This case concerns an antibody variable fragment and its modelled grip on a small bacterial protein, the DNA-binding protein H-NS-like C-terminal domain-containing protein from Acinetobacter. H-NS-family proteins help organise the bacterial chromosome. Both the structures and the binding outcomes below are computed, each outcome being a prediction derived from a score of the modelled interface, and none has been measured.

Target sequence: MDYQIKKGGWYFNPKRETNKWNGVGPRPIWFKEILENGLNPDDFFVLETPEDKKIKDAFEAQIKQSFPRKS

Starting design: VH: QVQLVQSGGGVVQPRRSLRLSCAASGFTFLDYAMHWVRQAPGKGLEWVAVILFNGEFKYYADSVKGRFTVSRDNSKNTLYLQMNSLRAEDTSVYYCARDSGPVFSFRAYFLRLETWGQGTLVTVSS VL: QPVLTQPPSASGSPGQRVTISCSGSSSYVGVPRVNWYQQLPGTAPKLLIYSIFIRDSGVPDRFSGSKSGTSASLAISGLQSEDEAVYYCAAGDSKSVSNRVFGGGTKLTVL

Structure prediction before any mutation:
């Protein structure tokens, strides 16, 4: 195993930052491309903190308000 | 056309206050984190503050914590910087800038500032 | 607090290739995801490169970014007189949600 996948956070696609992967399951094509191009995936990894969870929850709540289930 | 138009600068005495405004158009303001970046005359860029999409999450450079407050009025598509207890070292051109969208929180860590306002000069002079 | 170090100046003749480095401090394990900005005299900064190597829309392909170990680089090939500007690297701190930094800037002179 050449690269040690990090846990507790998310890898982000450098070209499409909404594509993310938590290191579980099959490696995304863009993640394999990072390795194939000689890049270090650590540079695209962000550790998820309790603050990030609060921000994520707030964002998801805003989406629910913007696109409520059928009324 | 994505635009950020700034106002509110000027000359002010030390220990006084000033509020900067940054009016946004051409995009869905609520979707984006917004930044303030400043540049002292003849010096480099210094990040000042960020405010996330809904205004609940705000972060500041140590040099301004406790003195500056970033805010946004999403109904008016306007970003603000309230600068209190001003010092001579706060003299700078202040830029507002939009971080890349969408508003997902992790994007603010990347400091990807695609759109900048024109800058406004704040001079703190005794 | 993280520090991004750039040489204060760089120079080259038209047509040449110039590189500008950006290094993180040792308390940063590597320079994280790095962006590059160009500031022409009297203007607001302009994003050139994001995510270490991705050119922003409309940026000529003679601008390129790379990273090796703890150091990132901006390369400008086919140097032109309009490239005379100050160049900044920038990054967020991957260990802290609150830190954002610019390098000190590199003034590029076209000879």
């Amino acid at each position: 195993m050449d690269y040690q996948i990090k846990k507790g956070g998310w890898y982000f696609n450098p070209k499409r930052e909404t594509n993310k992967w938590n290191g579980v399951g099959p490696r995304p094509i863009w993640f394999k491309e990072i390795l194939e191009n000689g890049l270090n995936p650590d540079d695209f990894f962000v550790l998820e903190t309790p603050e990030d969870k609060k921000i994520k929850d707030a964002f998801e709540a805003q989406i629910k308000q913007s696109f409520p289930r059928k009324s | 056309q994505v635009q950020l138009v700034q106002s509110g600068g000027g000359v002010v005495q030390p220990r006084r206050s000033l509020r900067l405004s940054c009016a946004a158009s051409g995009f869905t303001f609520l979707d984006y984190a917004m930044h303030w970046v400043r540049q002292a005359p003849g010096k480099g860029l210094e990040w000042v503050a960020v405010i996330l999409f809904n205004g609940e999450f705000k972060y500041y450079a140590d040099s301004v914590k406790g003195r500056f407050t970033v805010s946004r009025d999403n109904s008016k598509n306007t970003l603000y910087l309230q600068m209190n207890s001003l010092r001579a070292e706060d003299t700078s051109v202040y830029y507002c800038a939009r971080d890349s969208g969408p508003v997902f929180s992790f994007r603010a860590y990347f400091l990807r500032l695609e759109t900048w306002g024109q800058g406004t000069l704040v001079t703190v002079s005794s | 607090q993280p520090v991004l170090t750039q040489p204060p100046s760089a120079s080259g003749s038209p047509g040449q290739r110039v590189t500008i480095s950006c290094s993180g401090s040792s308390s940063y394990v590597g320079v994280p995801r790095v962006n590059w900005y160009q500031q022409l005299p009297g203007t607001a900064p302009k994003l050139l490169i994001y995510s270490i190597f991705i050119r922003d829309s409309g940026v000529p392909d003679r601008f390129s970014g790379s990273k090796s170990g703890t150091s990132a680089s901006l390369a400008i090939s086919g140097l032109q007189s309009e490239d005379e500007a100050v160049y900044y690297c920038a990054a967020g701190d991957s260990k802290s949600v609150s830190n954002r930094v610019f390098g000190g800037g590199t003034k590029l002179t076209v000879l």

Residues are numbered sequentially along each chain shown. In the starting model, the heavy chain covered the target's helical face. Its CDR-H2 residues L52, F53 and F57 lay against target I55, A58, F59 and K54, while Y59 hydrogen-bonded to target E51. In CDR-H3, F104 and F106 reached the aromatic patch around target F12, and R112 formed a salt bridge with target E17. The light chain held the loop around target P14 and K15 through CDR-L2, with R33 also paired to target E17 and K67 to target D43.

Here is the predicted call for step 1, heavy-chain V103A + F106I + light-chain P32K: binding was up against the starting design. In CDR-H3, A103 still touched target F59, while I106 gave up the broad contacts of F106 with target W10, F12, V46, E48 and D52 and rested on target I55 instead. In CDR-L1, P32 had hardly met target D43; K32 lay against it and hydrogen-bonded to the backbone of target F45. A positive charge beside an acidic residue may have helped, though the three substitutions were not separated. All three were carried forward.

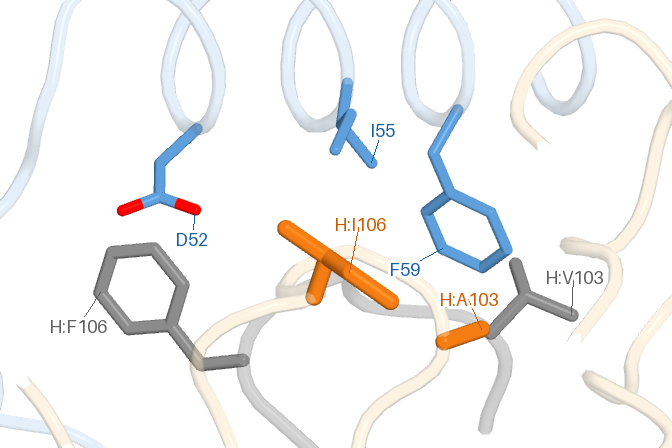
Heavy-chain F106I and V103A near target D52, I55 and F59, with the old side chains in gray, the new ones in orange and the target's residues in blue. Here and below, any dashes link polar atoms that lie close in one sampled model; the text goes by what most predictions agree on, which may be fewer bonds.

With heavy-chain F53H + S105D + Y109S + light-chain I54R, step 2, binding was predicted to come out far weaker than for the best design so far. In CDR-H2, F53 had covered target A58, F59 and Q62; H53 kept only F59. In CDR-H3, D105 gained contact with target F12, while S109 replaced a tyrosine that had no steady target contact. In CDR-L2, R54 still lay on target P14 and K15, but its positive charge probably sat poorly beside K15. The set was dropped.

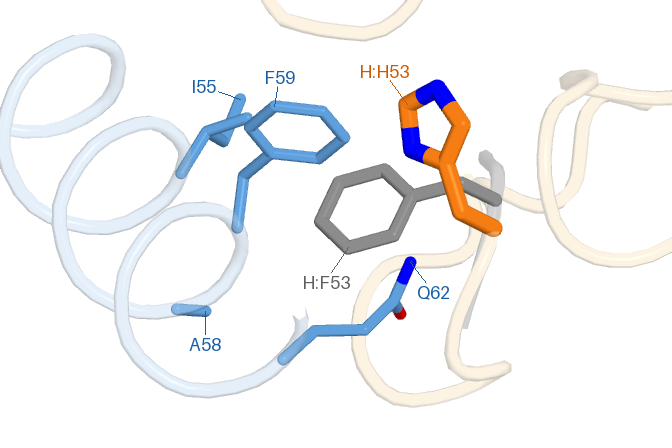
Heavy-chain F53H near target I55, A58, F59 and Q62.

It was heavy-chain F53H + Y109G + F110M whose predicted consequences came next, in step 3: binding worsened relative to the best design so far. H53 kept target F59 and Q62, adding a hydrogen bond to Q62, but lost A58. In CDR-H3, M110 stayed against target E17 as F110 had, and position 109 had no steady contact before or after. I106 also lost its hold on target I55. The shrinking of nonpolar contact may explain the result, since the new hydrogen bond evidently did not make up for the whole set. The substitutions were not kept.

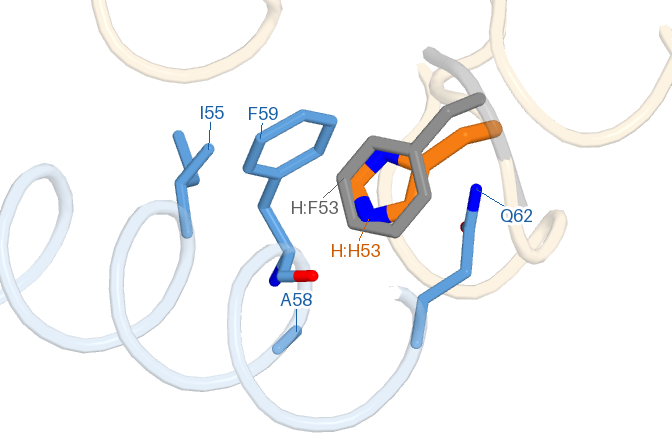
Heavy-chain F53H, as modelled alongside Y109G and F110M, near target I55, A58, F59 and Q62.

With the best design so far as the baseline, step 4, heavy-chain N54I + I106K + R112Y + light-chain F53R, was predicted to lower affinity for the target by a large margin. N54 in CDR-H2 had only grazed target A58 and Q62. In CDR-H3, I106 had rested on target I55 and R112 had paired with target E17; in CDR-L2, F53 had covered target P14 and L39. The model gave no trustworthy new arrangement, so replacement contacts cannot be described. Placing charge at two nonpolar contacts while removing the charge that paired with E17 is a plausible cause. The design stayed as it was.

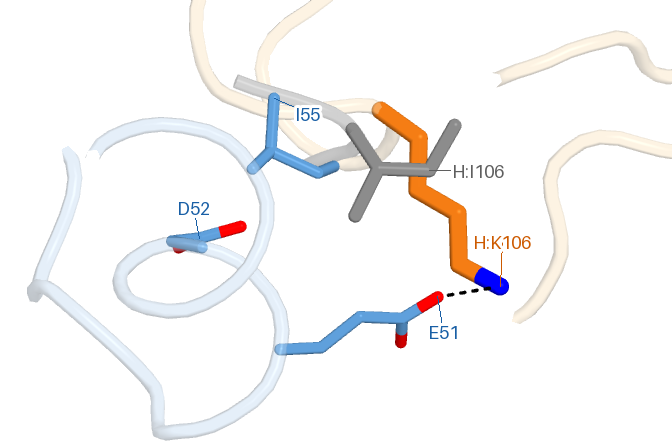
Heavy-chain I106K near target E51, D52 and I55.

Variant heavy-chain F104K + S105G + Y109P + light-chain R33W made up step 5; its predicted affinity decreased relative to the best design so far. In CDR-H3, F104 had covered target F12, K20 and F59, whereas K104 kept only F59. G105 made glancing contacts, as S105 had, and position 109 again had none that held. In CDR-L1, W33 packed against target F12, F44 and V46 but lost R33's salt bridge with target E17. An uncharged tryptophan cannot replace that pairing, which may have contributed. None of the four was retained.

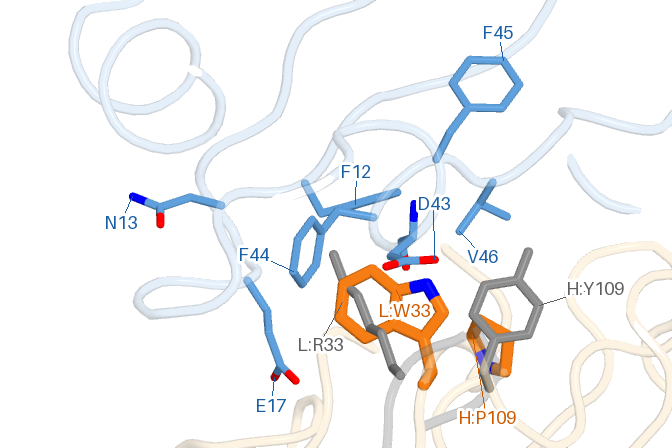
Light-chain R33W and heavy-chain Y109P near target F12, N13, E17, D43, F44, F45 and V46.

In summary, step 6, heavy-chain L52I + R107K + Y109F, was a predicted setback against the best design so far. In CDR-H2, L52 had packed on target I55, but I52 held no steady contact, although neighbouring F53 picked I55 up. In CDR-H3, R107 had paired with target D52 and touched T49; K107 paired with target E51 instead and still lay against D52. F109 gained target F12 while F110 let go of E17. Since lysine kept the positive charge, the altered pattern of contacts is a likelier cause than lost charge. The earlier residues stayed.

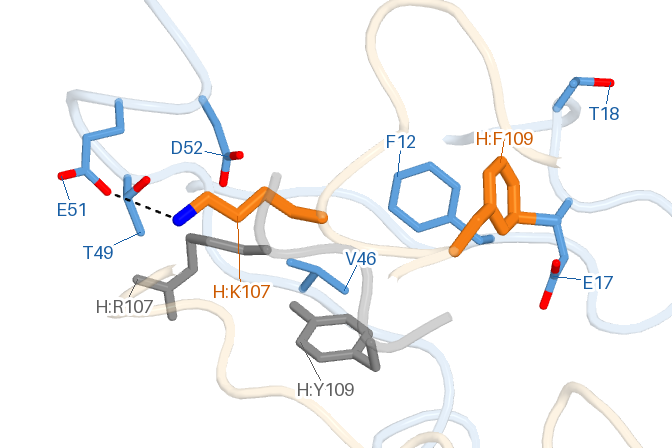
Heavy-chain R107K and Y109F near target F12, E17, T18, V46, T49, E51 and D52.

Here is the predicted call for step 7, heavy-chain Y59H + P102Y + R112N: binding was down against the best design so far. In CDR-H2, H59 kept the hydrogen bond to target E51 but not the packing of Y59. In CDR-H3, Y102 left target E17 for T18 and F59, and N112 hydrogen-bonded to E17 where R112 had formed a salt bridge. Asparagine carries no charge, so a weaker hold on E17 is a reasonable inference. Contacts from F104, I106 and F110 were lost as well, and the set was rejected.

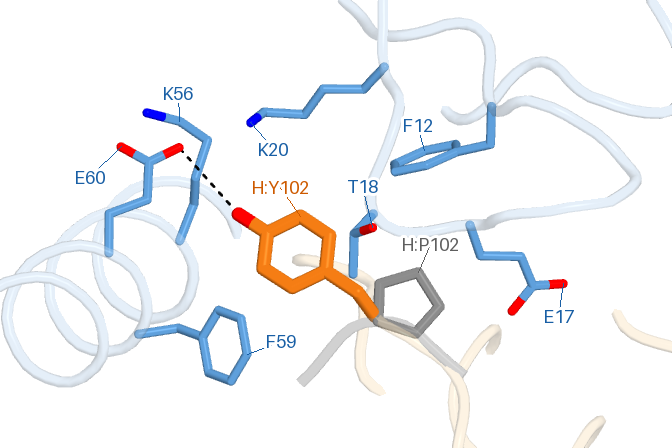
Heavy-chain P102Y near target F12, E17, T18, K20, K56, F59 and E60.

With heavy-chain L52E + Y59L + R107N, step 8, binding was predicted to come out weaker than for the best design so far. E52 still lay on target I55, as L52 had. L59, however, lost the hydrogen bond to target E51, and N107 only grazed target D52, where R107 had formed a salt bridge. The loss of polar partners for two acidic target residues probably mattered, but the step cannot divide the blame. All three were discarded.

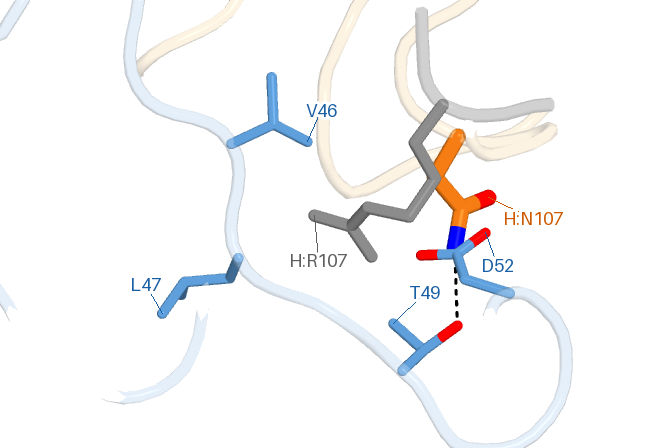
Heavy-chain R107N near target V46, L47, T49 and D52.

It was heavy-chain L30S + S105F + light-chain V31I whose predicted consequences were reported in step 9: binding held about level with the best design so far. In CDR-H1, L30 had packed on target Q62; S30 met it through a backbone hydrogen bond. In CDR-H3, S105 had made only glancing contacts, while F105 covered target W10, F12, E48 and D52. In CDR-L1, I31 lost V31's faint touch on target D43. The aromatic gain at 105 may have been offset by losses elsewhere, including R33's hydrogen bond to the backbone of target F12. The set was not carried forward.

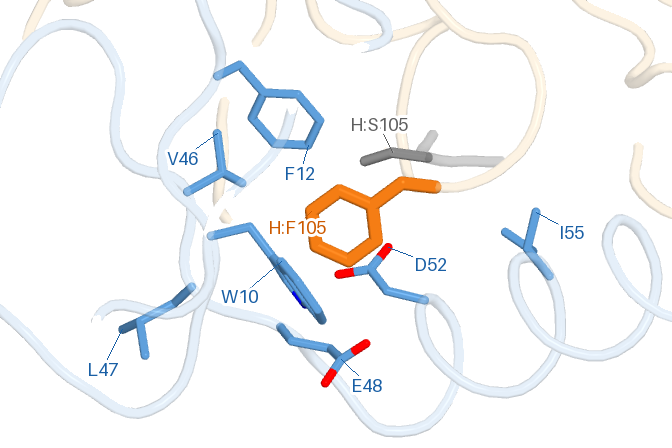
Heavy-chain S105F near target W10, F12, V46, L47, E48, D52 and I55.

With the best design so far as the baseline, step 10, heavy-chain F53Y + light-chain Y50D + I52E, was predicted to lower affinity for the target by a large margin. F53 had covered target A58, F59 and Q62. Framework residue Y50 had hydrogen-bonded to the backbone of target K15, and I52 in CDR-L2 had packed on target D43 and F44. No dependable new arrangement emerged, so the new contacts are unknown. E52 would bring negative charge towards acidic D43, a likely source of repulsion. The best design so far was unchanged.

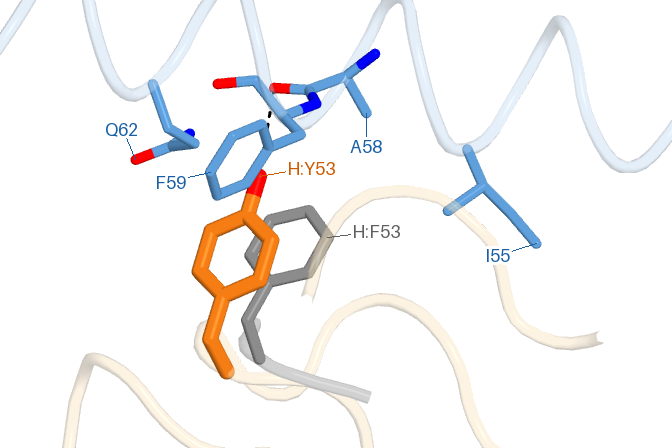
Heavy-chain F53Y near target I55, A58, F59 and Q62.

Variant heavy-chain S105F + light-chain I52N + I54V + N99T made up step 11; its predicted affinity increased relative to the best design so far. F105 again covered target W10, F12 and D52. N52 exchanged I52's packing on target D43 and F44 for a hydrogen bond to D43, and V54 kept I54's contacts with target P14 and K15. T99 in CDR-L3, like N99, had no steady contact. Added aromatic surface near W10 and F12 may have helped, though S105F had also appeared in the level result of step 9. All four were carried forward.

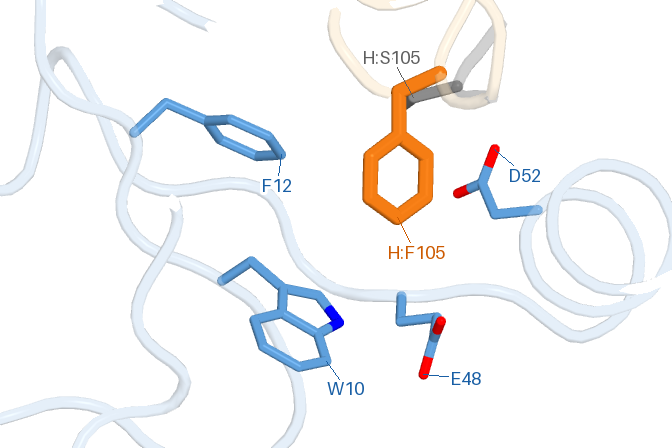
Heavy-chain S105F, as modelled alongside the light-chain substitutions, near target W10, F12, E48 and D52.

In summary, step 12, heavy-chain S100A + A108L + light-chain S51G, was a predicted improvement on the best design so far. The two CDR-H3 positions had no steady target contact before or after. In CDR-L2, S51 had hydrogen-bonded to target E17 and to the backbone of P14, whereas G51 only grazed P14 and F44. Elsewhere, P102 reached target T18, Y109 hydrogen-bonded to the backbone of D43, and light-chain F53 gained K15. These gains may have outweighed the loss at 51, but the direct contacts of the changed residues do not explain the result. All three were carried forward.

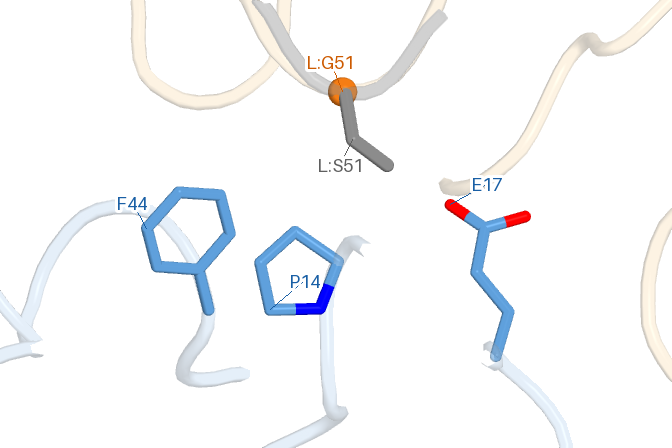
Light-chain S51G near target P14, E17 and F44.

Here is the predicted call for step 13, heavy-chain F104S + R107N + light-chain V97R: binding was down against the best design so far. S104 merely grazed target F12 and F59, where F104 had covered both along with K20. N107 lost contact with target T49, E51 and D52. In CDR-L3, V97 had touched nothing steadily, while R97 formed a salt bridge with D52. That new charge pair apparently did not compensate for the other losses, including the small serine's lost aromatic packing. The set was dropped.

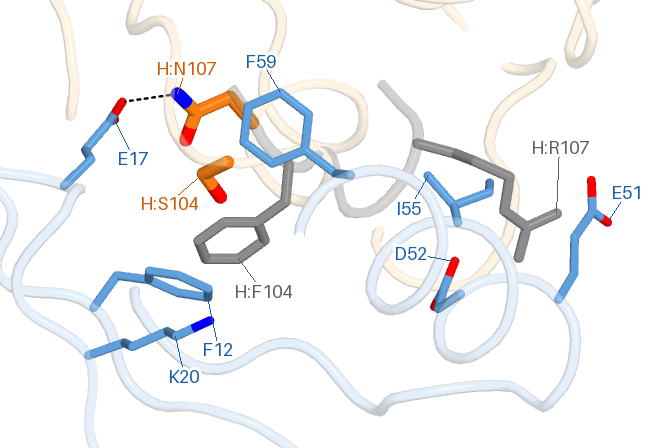
Heavy-chain F104S and R107N near target F12, E17, K20, E51, D52, I55 and F59.

With light-chain V31I + K32N + Y50R, step 14, binding was predicted to come out far weaker than for the best design so far. I31 lost a faint touch on target D43. N32 only grazed D43, giving up K32's packing there and its hydrogen bond to the backbone of target F45. R50 lost Y50's contact with target E17. Uncharged asparagine cannot offer acidic D43 the attraction lysine can, which may account for part of the drop. The three were not kept.

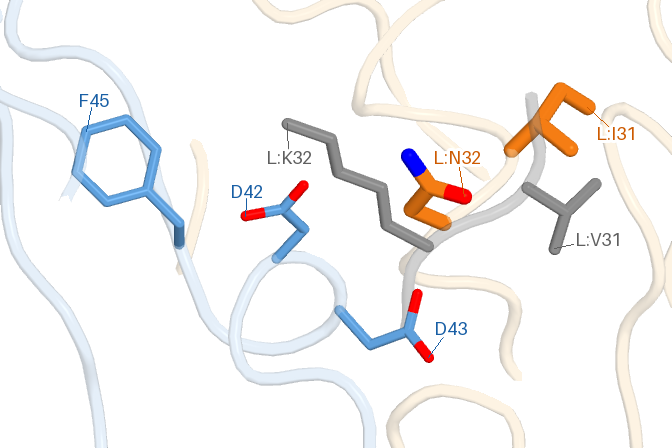
Light-chain K32N and V31I near target D42, D43 and F45.

It was heavy-chain G101H + R107N + light-chain V97R whose predicted consequences came in step 15: binding worsened relative to the best design so far. In CDR-H3, G101 had only grazed target E17; H101 packed on it and hydrogen-bonded to it. N107 again lost R107's firm contacts with target T49, E51 and D52. R97 paired with D52 and hydrogen-bonded to the backbone of L47. Even so, P102 let go of E17 and T18, and F104 of K20. The new polar contacts probably came at the expense of established ones. The best design so far stood.

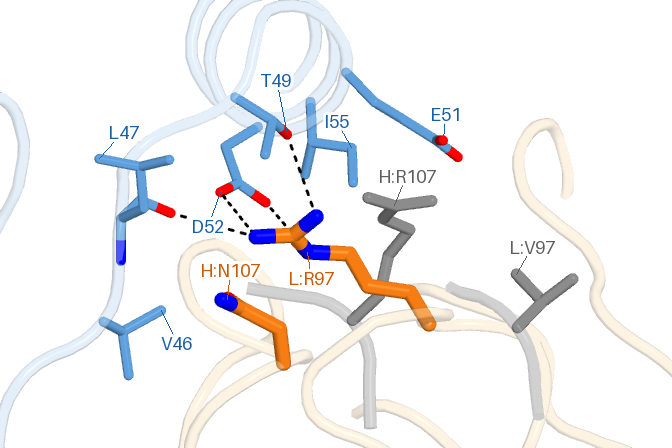
Heavy-chain R107N and light-chain V97R near target V46, L47, T49, E51, D52 and I55.

With the best design so far as the baseline, step 16, heavy-chain F104Y + light-chain V31P + V54L, was predicted to lower affinity for the target by a large margin. Y104 stayed on target F59 but exchanged F12 and K20 for I55 and K56. P31 lost the faint touch on target D43, and L54 kept K15 but not P14. Tyrosine is aromatic too, so the lost contact with F12, perhaps linked to its added polarity, is a better explanation than lost aromaticity. The set was rejected.

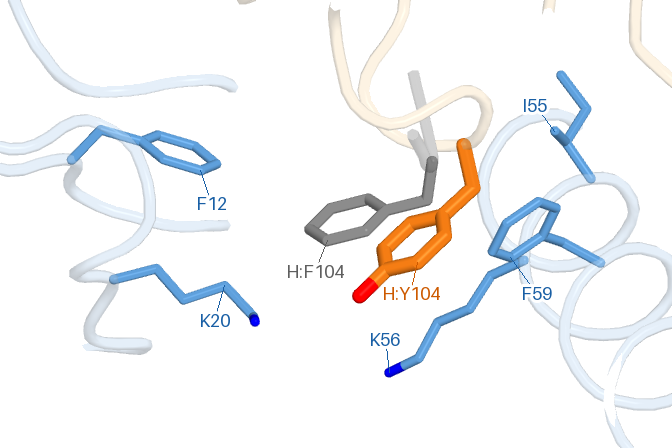
Heavy-chain F104Y near target F12, K20, I55, K56 and F59.

The best design overall was therefore the one from step 12, predicted to bind far more strongly than the starting design. It combined heavy-chain S100A + V103A + S105F + F106I + A108L with light-chain P32K + S51G + I52N + I54V + N99T.

Best design overall: VH: QVQLVQSGGGVVQPRRSLRLSCAASGFTFLDYAMHWVRQAPGKGLEWVAVILFNGEFKYYADSVKGRFTVSRDNSKNTLYLQMNSLRAEDTSVYYCARDAGPAFFIRLYFLRLETWGQGTLVTVSS VL: QPVLTQPPSASGSPGQRVTISCSGSSSYVGVKRVNWYQQLPGTAPKLLIYGNFVRDSGVPDRFSGSKSGTSASLAISGLQSEDEAVYYCAAGDSKSVSTRVFGGGTKLTVL

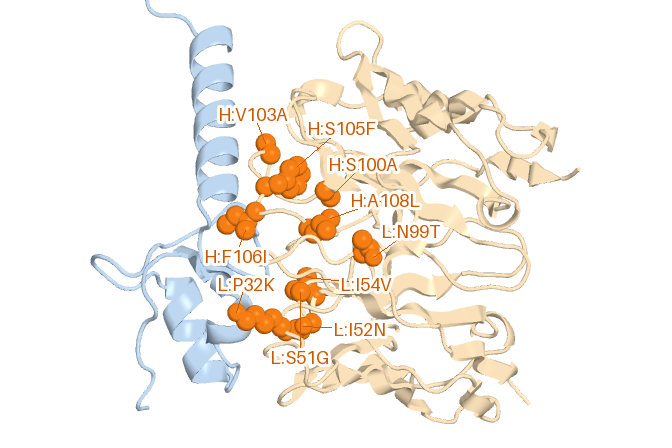
The whole complex of the best design, with the target in pale blue, the binder in pale orange and the side chains that differ from the start as orange spheres.

What this target wants, as far as the predictions show, is a nonpolar, largely aromatic heavy-chain core ringed by well-placed charge. Heavy-chain F53 and F104 carry much of that core, against target A58 and F59 and against F12 and F59. Histidine or tyrosine at 53, and lysine, serine or tyrosine at 104, appeared only in weaker designs, so the predictions favor phenylalanine at both. Leucine at heavy-chain 52 is similarly favored over isoleucine or glutamate.

The target's acidic residues call for partners. The predictions favor arginine at heavy-chain 107 and 112 and at light-chain 33, facing D52 and E17, and lysine at light-chain 32, beside D43. Heavy-chain Y59, which hydrogen-bonds to E51, is also best kept. In CDR-L2, phenylalanine at 53 and a modest nonpolar residue such as valine at 54 suit the P14 and K15 loop, while asparagine at 52 is a better prospect than glutamate near D43.

What to avoid is charge placed in the nonpolar core, negative charge near D43, and trading an established contact for a new polar one. An arginine at light-chain 97 paired with D52, yet both designs that carried it also lacked R107 and were predicted to be weaker. Nearly every substitution was tried in company, so these are preferences for whole sets rather than proven effects of single residues. Heavy-chain Y109 is a reminder of that: every replacement fell in a weaker design, even though it had no steady contact when they were tried.